# Mutational analysis of a minibinder against an ascorbate-specific PTS IIB component

The target was the ascorbate-specific IIB component of a phosphotransferase system (PTS) from Lactobacillales. Its binding site comprised a glycine-rich loop, the following helix with its aliphatic and charged side chains, and a neighbouring patch bearing a methionine and a lysine.

Target sequence: MLINTVCGNGLGSSLILKINVDKILKEIGKTAEVEATDVGSAGSSGADLIVTTSQFKNNLQSINKEVIYVNNVMDKEDLKAQLVAYFENN

Starting minibinder, 93 residues: SHREFARIIEELLTEFMEIADEDPDAARAAQLLARMMFGAARGDERALRRAARQFEAVVERNARLRRIVARIVDRMDRDFQSRFPRFRLLINQ

Folding the sequences together gives this model.
Amino acid sequence: MLINTVCGNGLGSSLILKINVDKILKEIGKTAEVEATDVGSAGSSGADLIVTTSQFKNNLQSINKEVIYVNNVMDKEDLKAQLVAYFENN
Amino acid sequence: SHREFARIIEELLTEFMEIADEDPDAARAAQLLARMMFGAARGDERALRRAARQFEAVVERNARLRRIVARIVDRMDRDFQSRFPRFRLLINQ
Repeated sequence: MLINTVCGNGLGSSLILKINVDKILKEIGKTAEVEATDVGSAGSSGADLIVTTSQFKNNLQSINKEVIYVNNVMDKEDLKAQLVAYFENN
Repeated sequence: SHREFARIIEELLTEFMEIADEDPDAARAAQLLARMMFGAARGDERALRRAARQFEAVVERNARLRRIVARIVDRMDRDFQSRFPRFRLLINQ
């Protein structure tokens, strides 16, 4: 299973998302490969899930993949709740 | 190399994020490192230098963060010393 983290124009913010996803997966006992990518690559990736910020909602609304949107890359509680829901349904 | 420098910045960011839930300075330092990476990628030298000064200030006021930087800089000196001998002076103080 592959998760891509995507954020704005900076790889650093995508990396913060990746680190938080990795921490949450460990906390909830799940395993997945997590890769930070830029927004240009998100549409063509082989990922099962995209984790990104809400500013990209219009860019990704037609994509045929599940997407998690957060408002703040540092808000682990919101991200954790959405990841738990994802794994309960998948 | 630029790839080695980027790897070291990523390592610092990862270490600071490990304690960010308990240490607000670590959370701030991680965000500043991300801003430095963004400024560097855009060629925005003014933004890069501003973020770097703020990063240095946060690290200097927090002994835990200083120890993390010193440990990682020591490893970098062994790997980096033949190619970038003055880099330690630029990031140590």

All structures and changes in binding came from computation, and none was checked by experiment.

In the starting model, binder helix 1 laid Glu10, Leu13 and Met17 across target Leu15, Ile16, Ile19 and Met74, while binder Asp21 paired with target Lys76. Binder helix 2 met target Asn9, Gly12 and Met74. All mutations were in the binder, and each candidate was built on and compared with the working design, the best sequence up to that point.

Candidate 1. The p.Phe38Glu/p.Arg42Ala variant was predicted to outperform the starting design in binding. On helix 2, Phe38 had rested against target Asn9, whereas Glu38 hydrogen-bonded to the backbone of target Ser13. Backbone amides near the start of a helix often welcome a carboxylate, which may explain the gain. Binder Glu10 also acquired a salt bridge to target Lys18. Position 42 made no stable contact in either form, but its contribution was not isolated. Both mutations were kept.

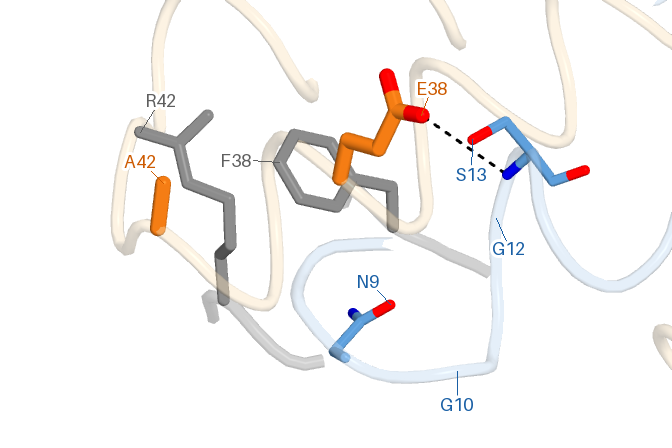
Mutations p.Phe38Glu and p.Arg42Ala with target Asn9, Gly10, Gly12 and Ser13, showing old side chains in gray, new ones in orange and target residues in blue. Each close-up shows one of several predicted models, with close polar atoms joined by dashes; the text counts only contacts that most of the models share.

Candidate 2. The p.Glu10Asp/p.Ala30Gly pair was flagged by the prediction as probably far looser than the working design. Binder Glu10 had touched target Leu15 and paired with target Lys18, while Ala30 on helix 2 had grazed target Ile16. The variant could not be placed reliably, so its contacts were unknown. Aspartate may have been too short for the salt bridge, or glycine may have destabilized the helix.

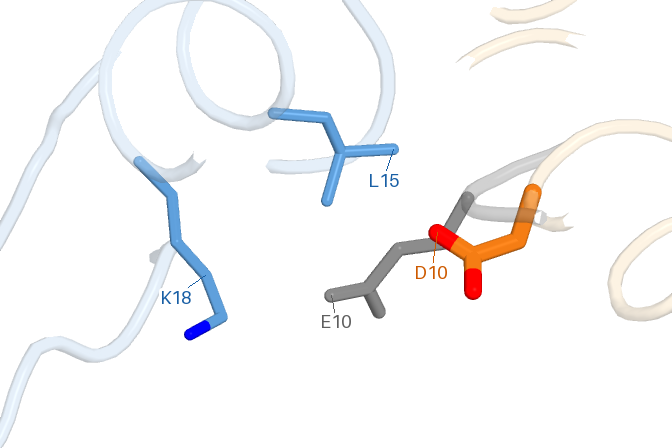
Mutation p.Glu10Asp with target Leu15 and Lys18.

Candidate 3. Variant p.Ala34Ile/p.Glu38Gln, assessed against the target, gave a large loss in predicted affinity. On helix 2, Ala34 had sat against target Gly12, and Glu38 had bonded to the backbone of target Ser13. No dependable complex emerged. Isoleucine might have crowded the loop, and neutral glutamine might have been a poorer partner for the backbone.

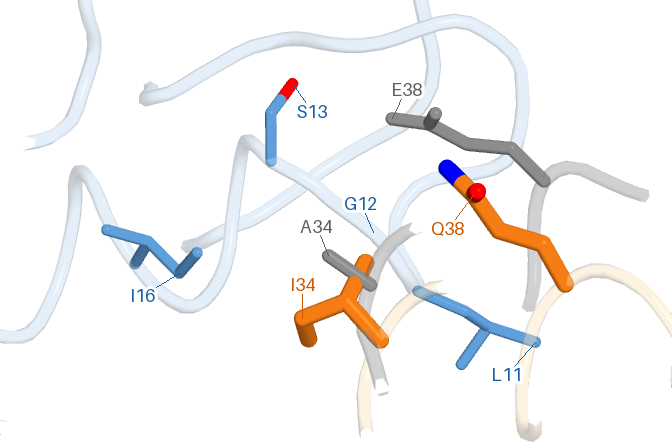
Mutations p.Ala34Ile and p.Glu38Gln with target Leu11, Gly12, Ser13 and Ile16.

Candidate 4. The p.Met17Val/p.Glu38Ser variant showed reduced binding in the prediction. Binder Met17 had spanned target Ile16, Ile19 and Met74, and binder Glu38 had reached target Ser13. The new arrangement was uncertain, but both replacements were shorter and plausibly fell short of those partners.

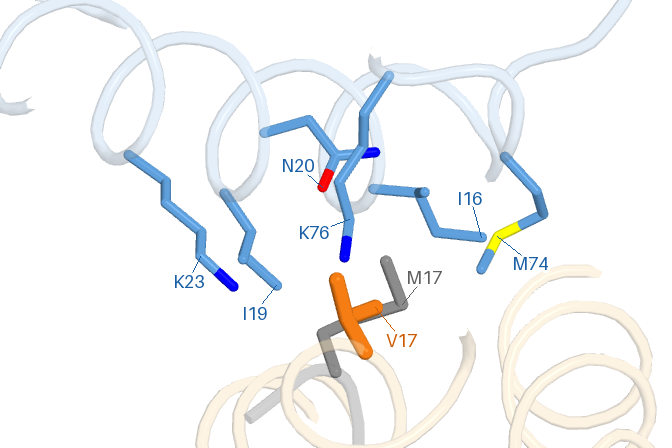
Mutation p.Met17Val with target Ile16, Ile19, Lys23 and Met74.

Candidate 5. The computed affinity of p.Ala6Gln/p.Glu18Asp/p.Asp79Phe seemed higher than that of the working design. On helix 1, Ala6 had only brushed target Leu11, whereas the longer Gln6 lay against target Leu11 and Leu15. Binder Asp18 turned a marginal contact with target Lys23 into a salt bridge, and binder Glu38 added a hydrogen bond to the side chain of target Ser13. Position 79 on helix 4 had no persistent contact before or after. Better packing and charge pairing may both have helped, and all three mutations were carried forward.

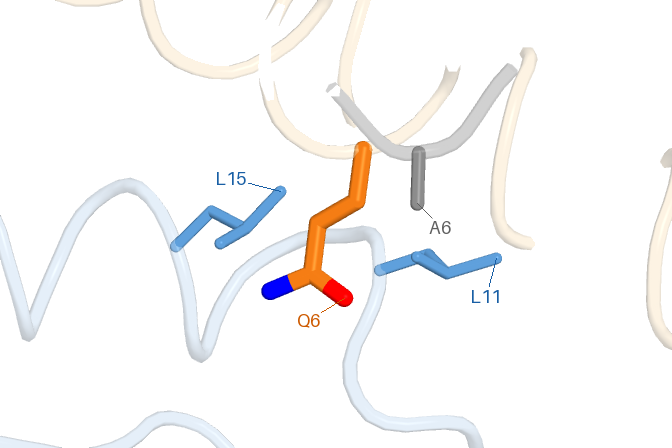
Mutation p.Ala6Gln with target Leu11 and Leu15.

Candidate 6. In modelled binding, p.Thr14Leu/p.Met17Gln greatly underperformed the working design. On helix 1, Thr14 had skimmed target Ile19, while Met17 had covered target Ile16 and Ile19 and made a backbone hydrogen bond to target Lys23. The variant had no trustworthy placement. A polar amide may have suited the aliphatic patch poorly, although crowding by leucine was also possible.

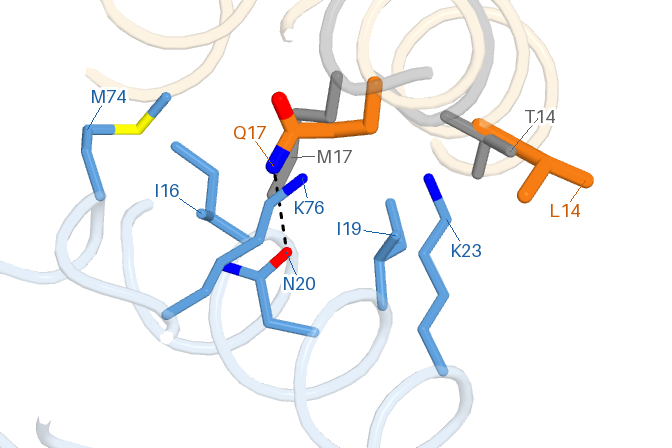
Mutations p.Met17Gln and p.Thr14Leu with target Ile16, Ile19, Lys23 and Met74.

Candidate 7. The prediction flagged p.Glu10Gln as probably looser than the working design. Binder Glu10 had lain against target Lys18 and Ile19, forming a salt bridge with the lysine despite the nearby negative charge of target Asp22. Gln10 retained only the contact with target Ile19. Because this single mutation removed the charge with little change in size, the attraction to the lysine apparently outweighed any repulsion from the aspartate.

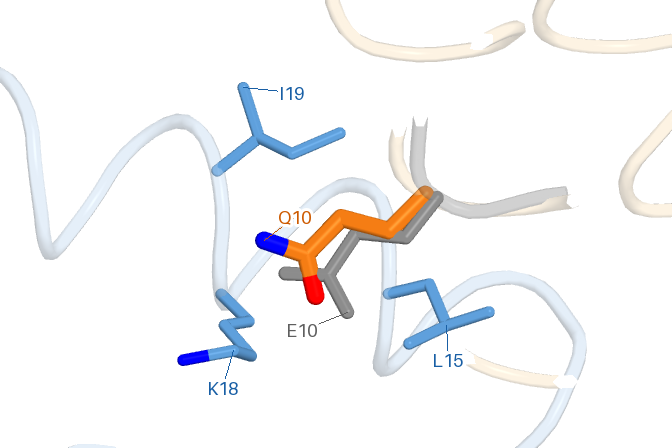
Mutation p.Glu10Gln with target Leu15, Lys18 and Ile19.

Candidate 8. Variant p.Glu10Gln/p.Ala20Lys, evaluated against the target, registered a loss in computed affinity. Binder Gln10 touched target Leu15 and Lys18 but again lacked the salt bridge. Further along helix 1, Lys20 leaned on target Met74, which alanine had scarcely reached. Binder Phe5 and Gln6 also gained contacts with target Leu11 and Gly10, respectively. These additions seemingly did not compensate for the missing charge pair.

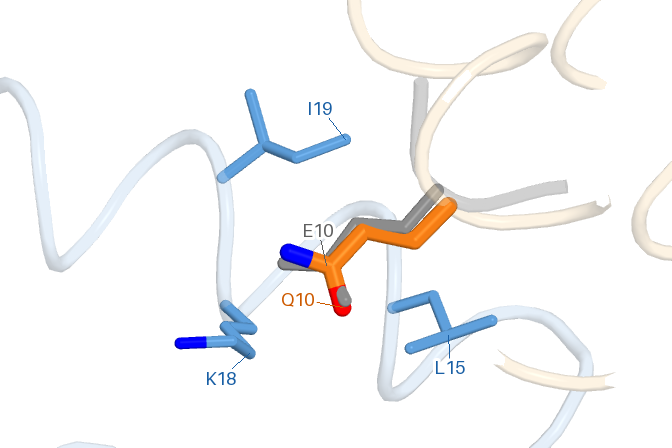
Mutation p.Glu10Gln beside target Leu15, Lys18 and Ile19.

Candidate 9. The p.His2Leu/p.Ala27Phe/p.Glu38Leu variant showed sharply reduced predicted binding. His2 on helix 1 had contacted target Leu11, Ala27 on helix 2 had grazed target Met74, and binder Glu38 had bonded to both backbone and side chain of target Ser13. No reliable complex was obtained. A leucine side chain could not have supplied those hydrogen bonds, though the other mutations may have shared responsibility.

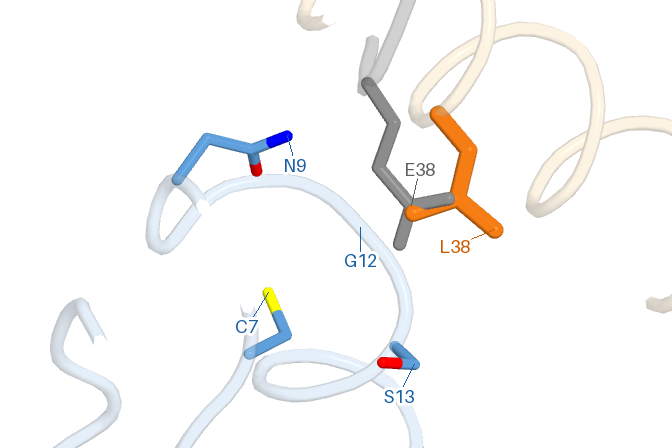
Mutation p.Glu38Leu with target Cys7, Asn9, Gly12 and Ser13.

Candidate 10. The modelled affinity of p.Asp18Ala appeared lower than that of the working design. Binder Asp18 had formed a salt bridge with target Lys23, whereas alanine made no lasting contact. The unfavorable approach of binder Glu10 to target Asp22 also disappeared, yet the net result suggested that the salt bridge mattered more.

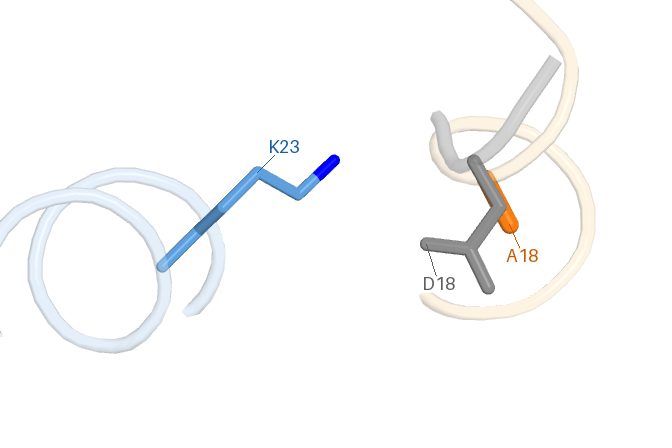
Mutation p.Asp18Ala with target Lys23.

Candidate 11. Binding of p.Ala30Gly/p.Ala41Arg was predicted to fall far below that of the working design. On helix 2, Ala30 had lightly touched target Ile16, and Ala41 had nestled against target Asn9. The variant's position on the target was unresolved. Arginine may have been too bulky beside the loop, but the helix-weakening Gly30, also present in candidate 2, offered another explanation.

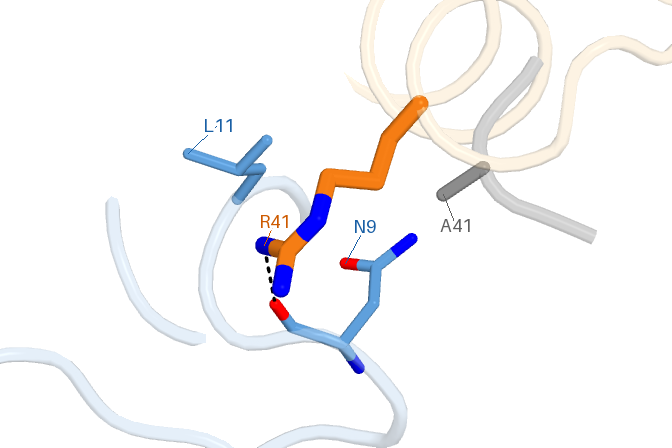
Mutation p.Ala41Arg with target Asn9 and Leu11.

Candidate 12. Variant p.Glu15Pro/p.Ala40Phe, assessed against the target, gave a large gain in predicted affinity. Neither position 15 on helix 1 nor position 40 on helix 2 held a target contact before or after. Elsewhere, binder His2 and Gln6 gained hydrogen bonds to the backbone of target Asn9 and Gly10, respectively, and binder Phe5 met target Leu11. Binder Gln6 gave up its packing, and binder Met37 lost a backbone hydrogen bond to target Asn9. Proline often bends a helix and may have repositioned the start of helix 1, but the contacts did not establish a cause. Both mutations were retained.

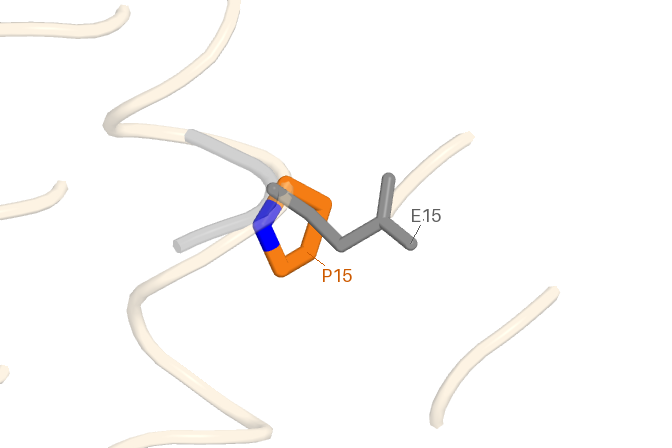
Mutation p.Glu15Pro, with no target residue near enough to be drawn.

Candidate 13. The prediction marked p.Phe5Ile/p.Ala20Thr as probably indistinguishable from the working design. On helix 1, Ile5 preserved phenylalanine's contact with target Leu11, while Thr20 exchanged a faint contact with target Met74 for one with target Lys76. Either hydrophobic side chain appeared adequate at position 5. Neither mutation was adopted.

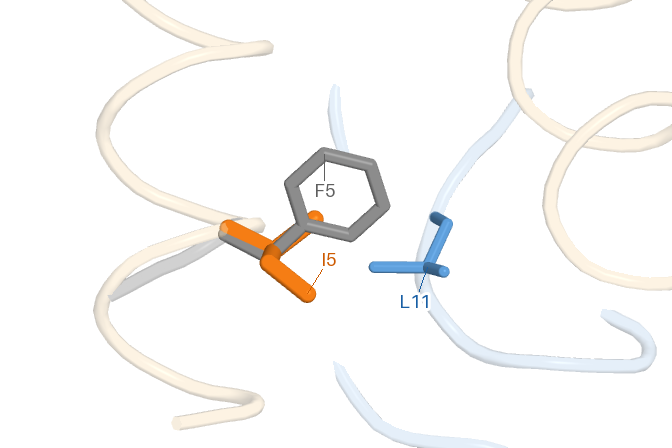
Mutation p.Phe5Ile with target Leu11.

Candidate 14. The p.Ala27Leu/p.Glu38Asp variant showed reduced computed binding. Binder Leu27 made fuller contact with target Met74 than alanine had. However, binder Asp38 only skimmed the loop, losing glutamate's packing against target Gly12 and its hydrogen bonds with target Asn9 and Ser13. Since the charge was conserved, side-chain reach probably mattered here, although the two mutations were not separated.

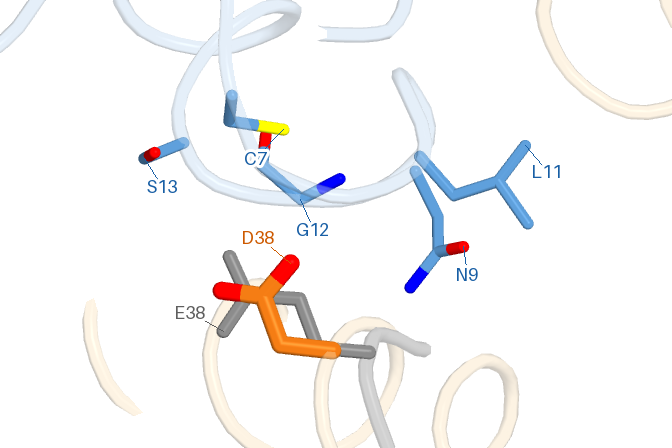
Mutation p.Glu38Asp with target Cys7, Asn9, Leu11, Gly12 and Ser13.

Candidate 15. The predicted affinity of p.Ile9Gly seemed higher than that of the working design. Ile9 on helix 1 had pressed against target Leu11 and Leu15, whereas glycine barely reached the latter. Binder Gln6, Ala41 and Phe79 now all contacted target Leu11, although binder Leu13 lost target Ile19. Removing the side chain may have let the target's loop leucine settle deeper among the binder helices. The mutation was kept.

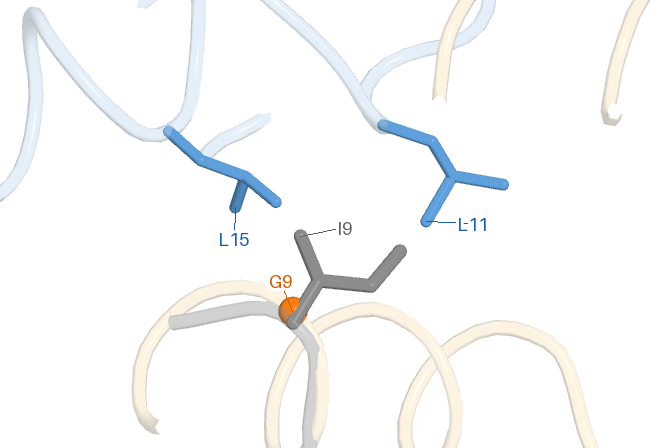
Mutation p.Ile9Gly with target Leu11 and Leu15.

Candidate 16. In modelled binding, p.Leu13Met/p.Gln31Asp/p.Ala34Asp underperformed the working design. Binder Met13 kept target Ile16 but traded target Leu15 for Ile19. On helix 2, Asp31 lost glutamine's contact with target Met74, while Asp34 stayed against target Gly12 and Ile16 and added hydrogen bonds to target Ser13. The lost packing, or a second carboxylate near binder Glu38, may have outweighed the new bonds.

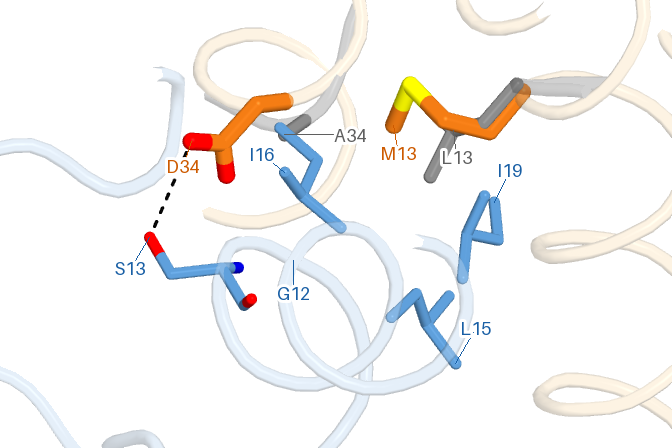
Mutations p.Ala34Asp and p.Leu13Met with target Gly12, Ser13, Leu15, Ile16 and Ile19.

Candidate 17. The prediction flagged p.Glu10Tyr/p.Asp18Tyr/p.Ala41Asn as probably far looser than the working design. Binder Tyr10 still lay against target Lys18 and Ile19 and hydrogen-bonded to target Asp22, but the salt bridge was gone. Binder Tyr18 merely brushed its former charge partner, target Lys23. Binder Asn41 kept target Leu11 but lost target Asn9, and binder Glu38 left target Gly12 and Ser13 for a backbone hydrogen bond to target Asn9. Losing these salt bridges along with the serine bonds plausibly explained the size of the drop.

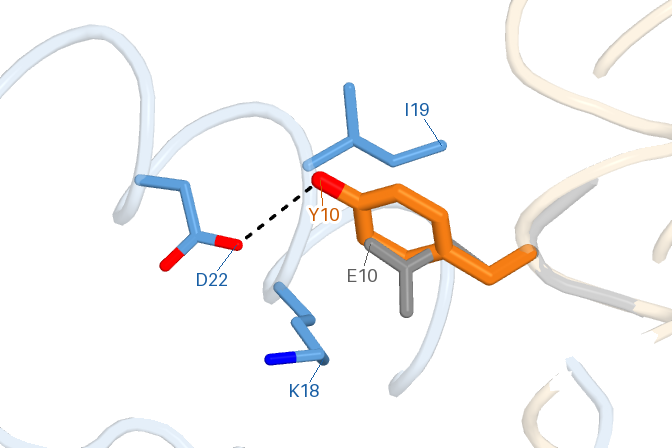
Mutation p.Glu10Tyr with target Lys18, Ile19 and Asp22.

Candidate 15 was the best design overall, with a confidently modelled interface and far better predicted binding than the start. It carried p.Ala6Gln, p.Ile9Gly, p.Glu15Pro, p.Glu18Asp, p.Phe38Glu, p.Ala40Phe, p.Arg42Ala and p.Asp79Phe.

Final sequence: SHREFQRIGEELLTPFMDIADEDPDAARAAQLLARMMEGFAAGDERALRRAARQFEAVVERNARLRRIVARIVDRMDRFFQSRFPRFRLLINQ

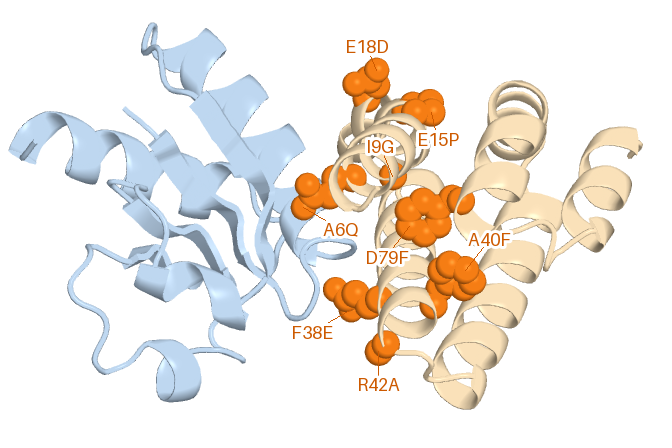
The whole final complex, with the target in pale blue, the binder in pale orange and side chains that differ from the start as orange spheres.

Overall, the predictions favored a binder with well-placed acids around a hydrophobic centre. Binder Glu38 engaged target Ser13, while binder Glu10, Asp18 and Asp21 paired with target Lys18, Lys23 and Lys76, respectively. Single mutations supported the acids at binder positions 10 and 18, whereas position 21 was never varied. In the centre, binder Leu13 and Met17 covered the target's aliphatic helix face, with binder Gln31 beside target Met74.

Near the target loop, the predictions favored small residues at binder positions 9, 34 and 41, with target Leu11 surrounded by binder His2, Phe5, Gln6 and Phe79. Binder Pro15 and Phe40 were favored as a pair, presumably through an indirect effect. The changes to avoid, inferred mostly from combined mutations, were neutralizing the tested acids, shortening binder Glu10 or Glu38, replacing binder Met17 with a short or polar residue, enlarging the loop-facing alanines and placing glycine at binder position 30.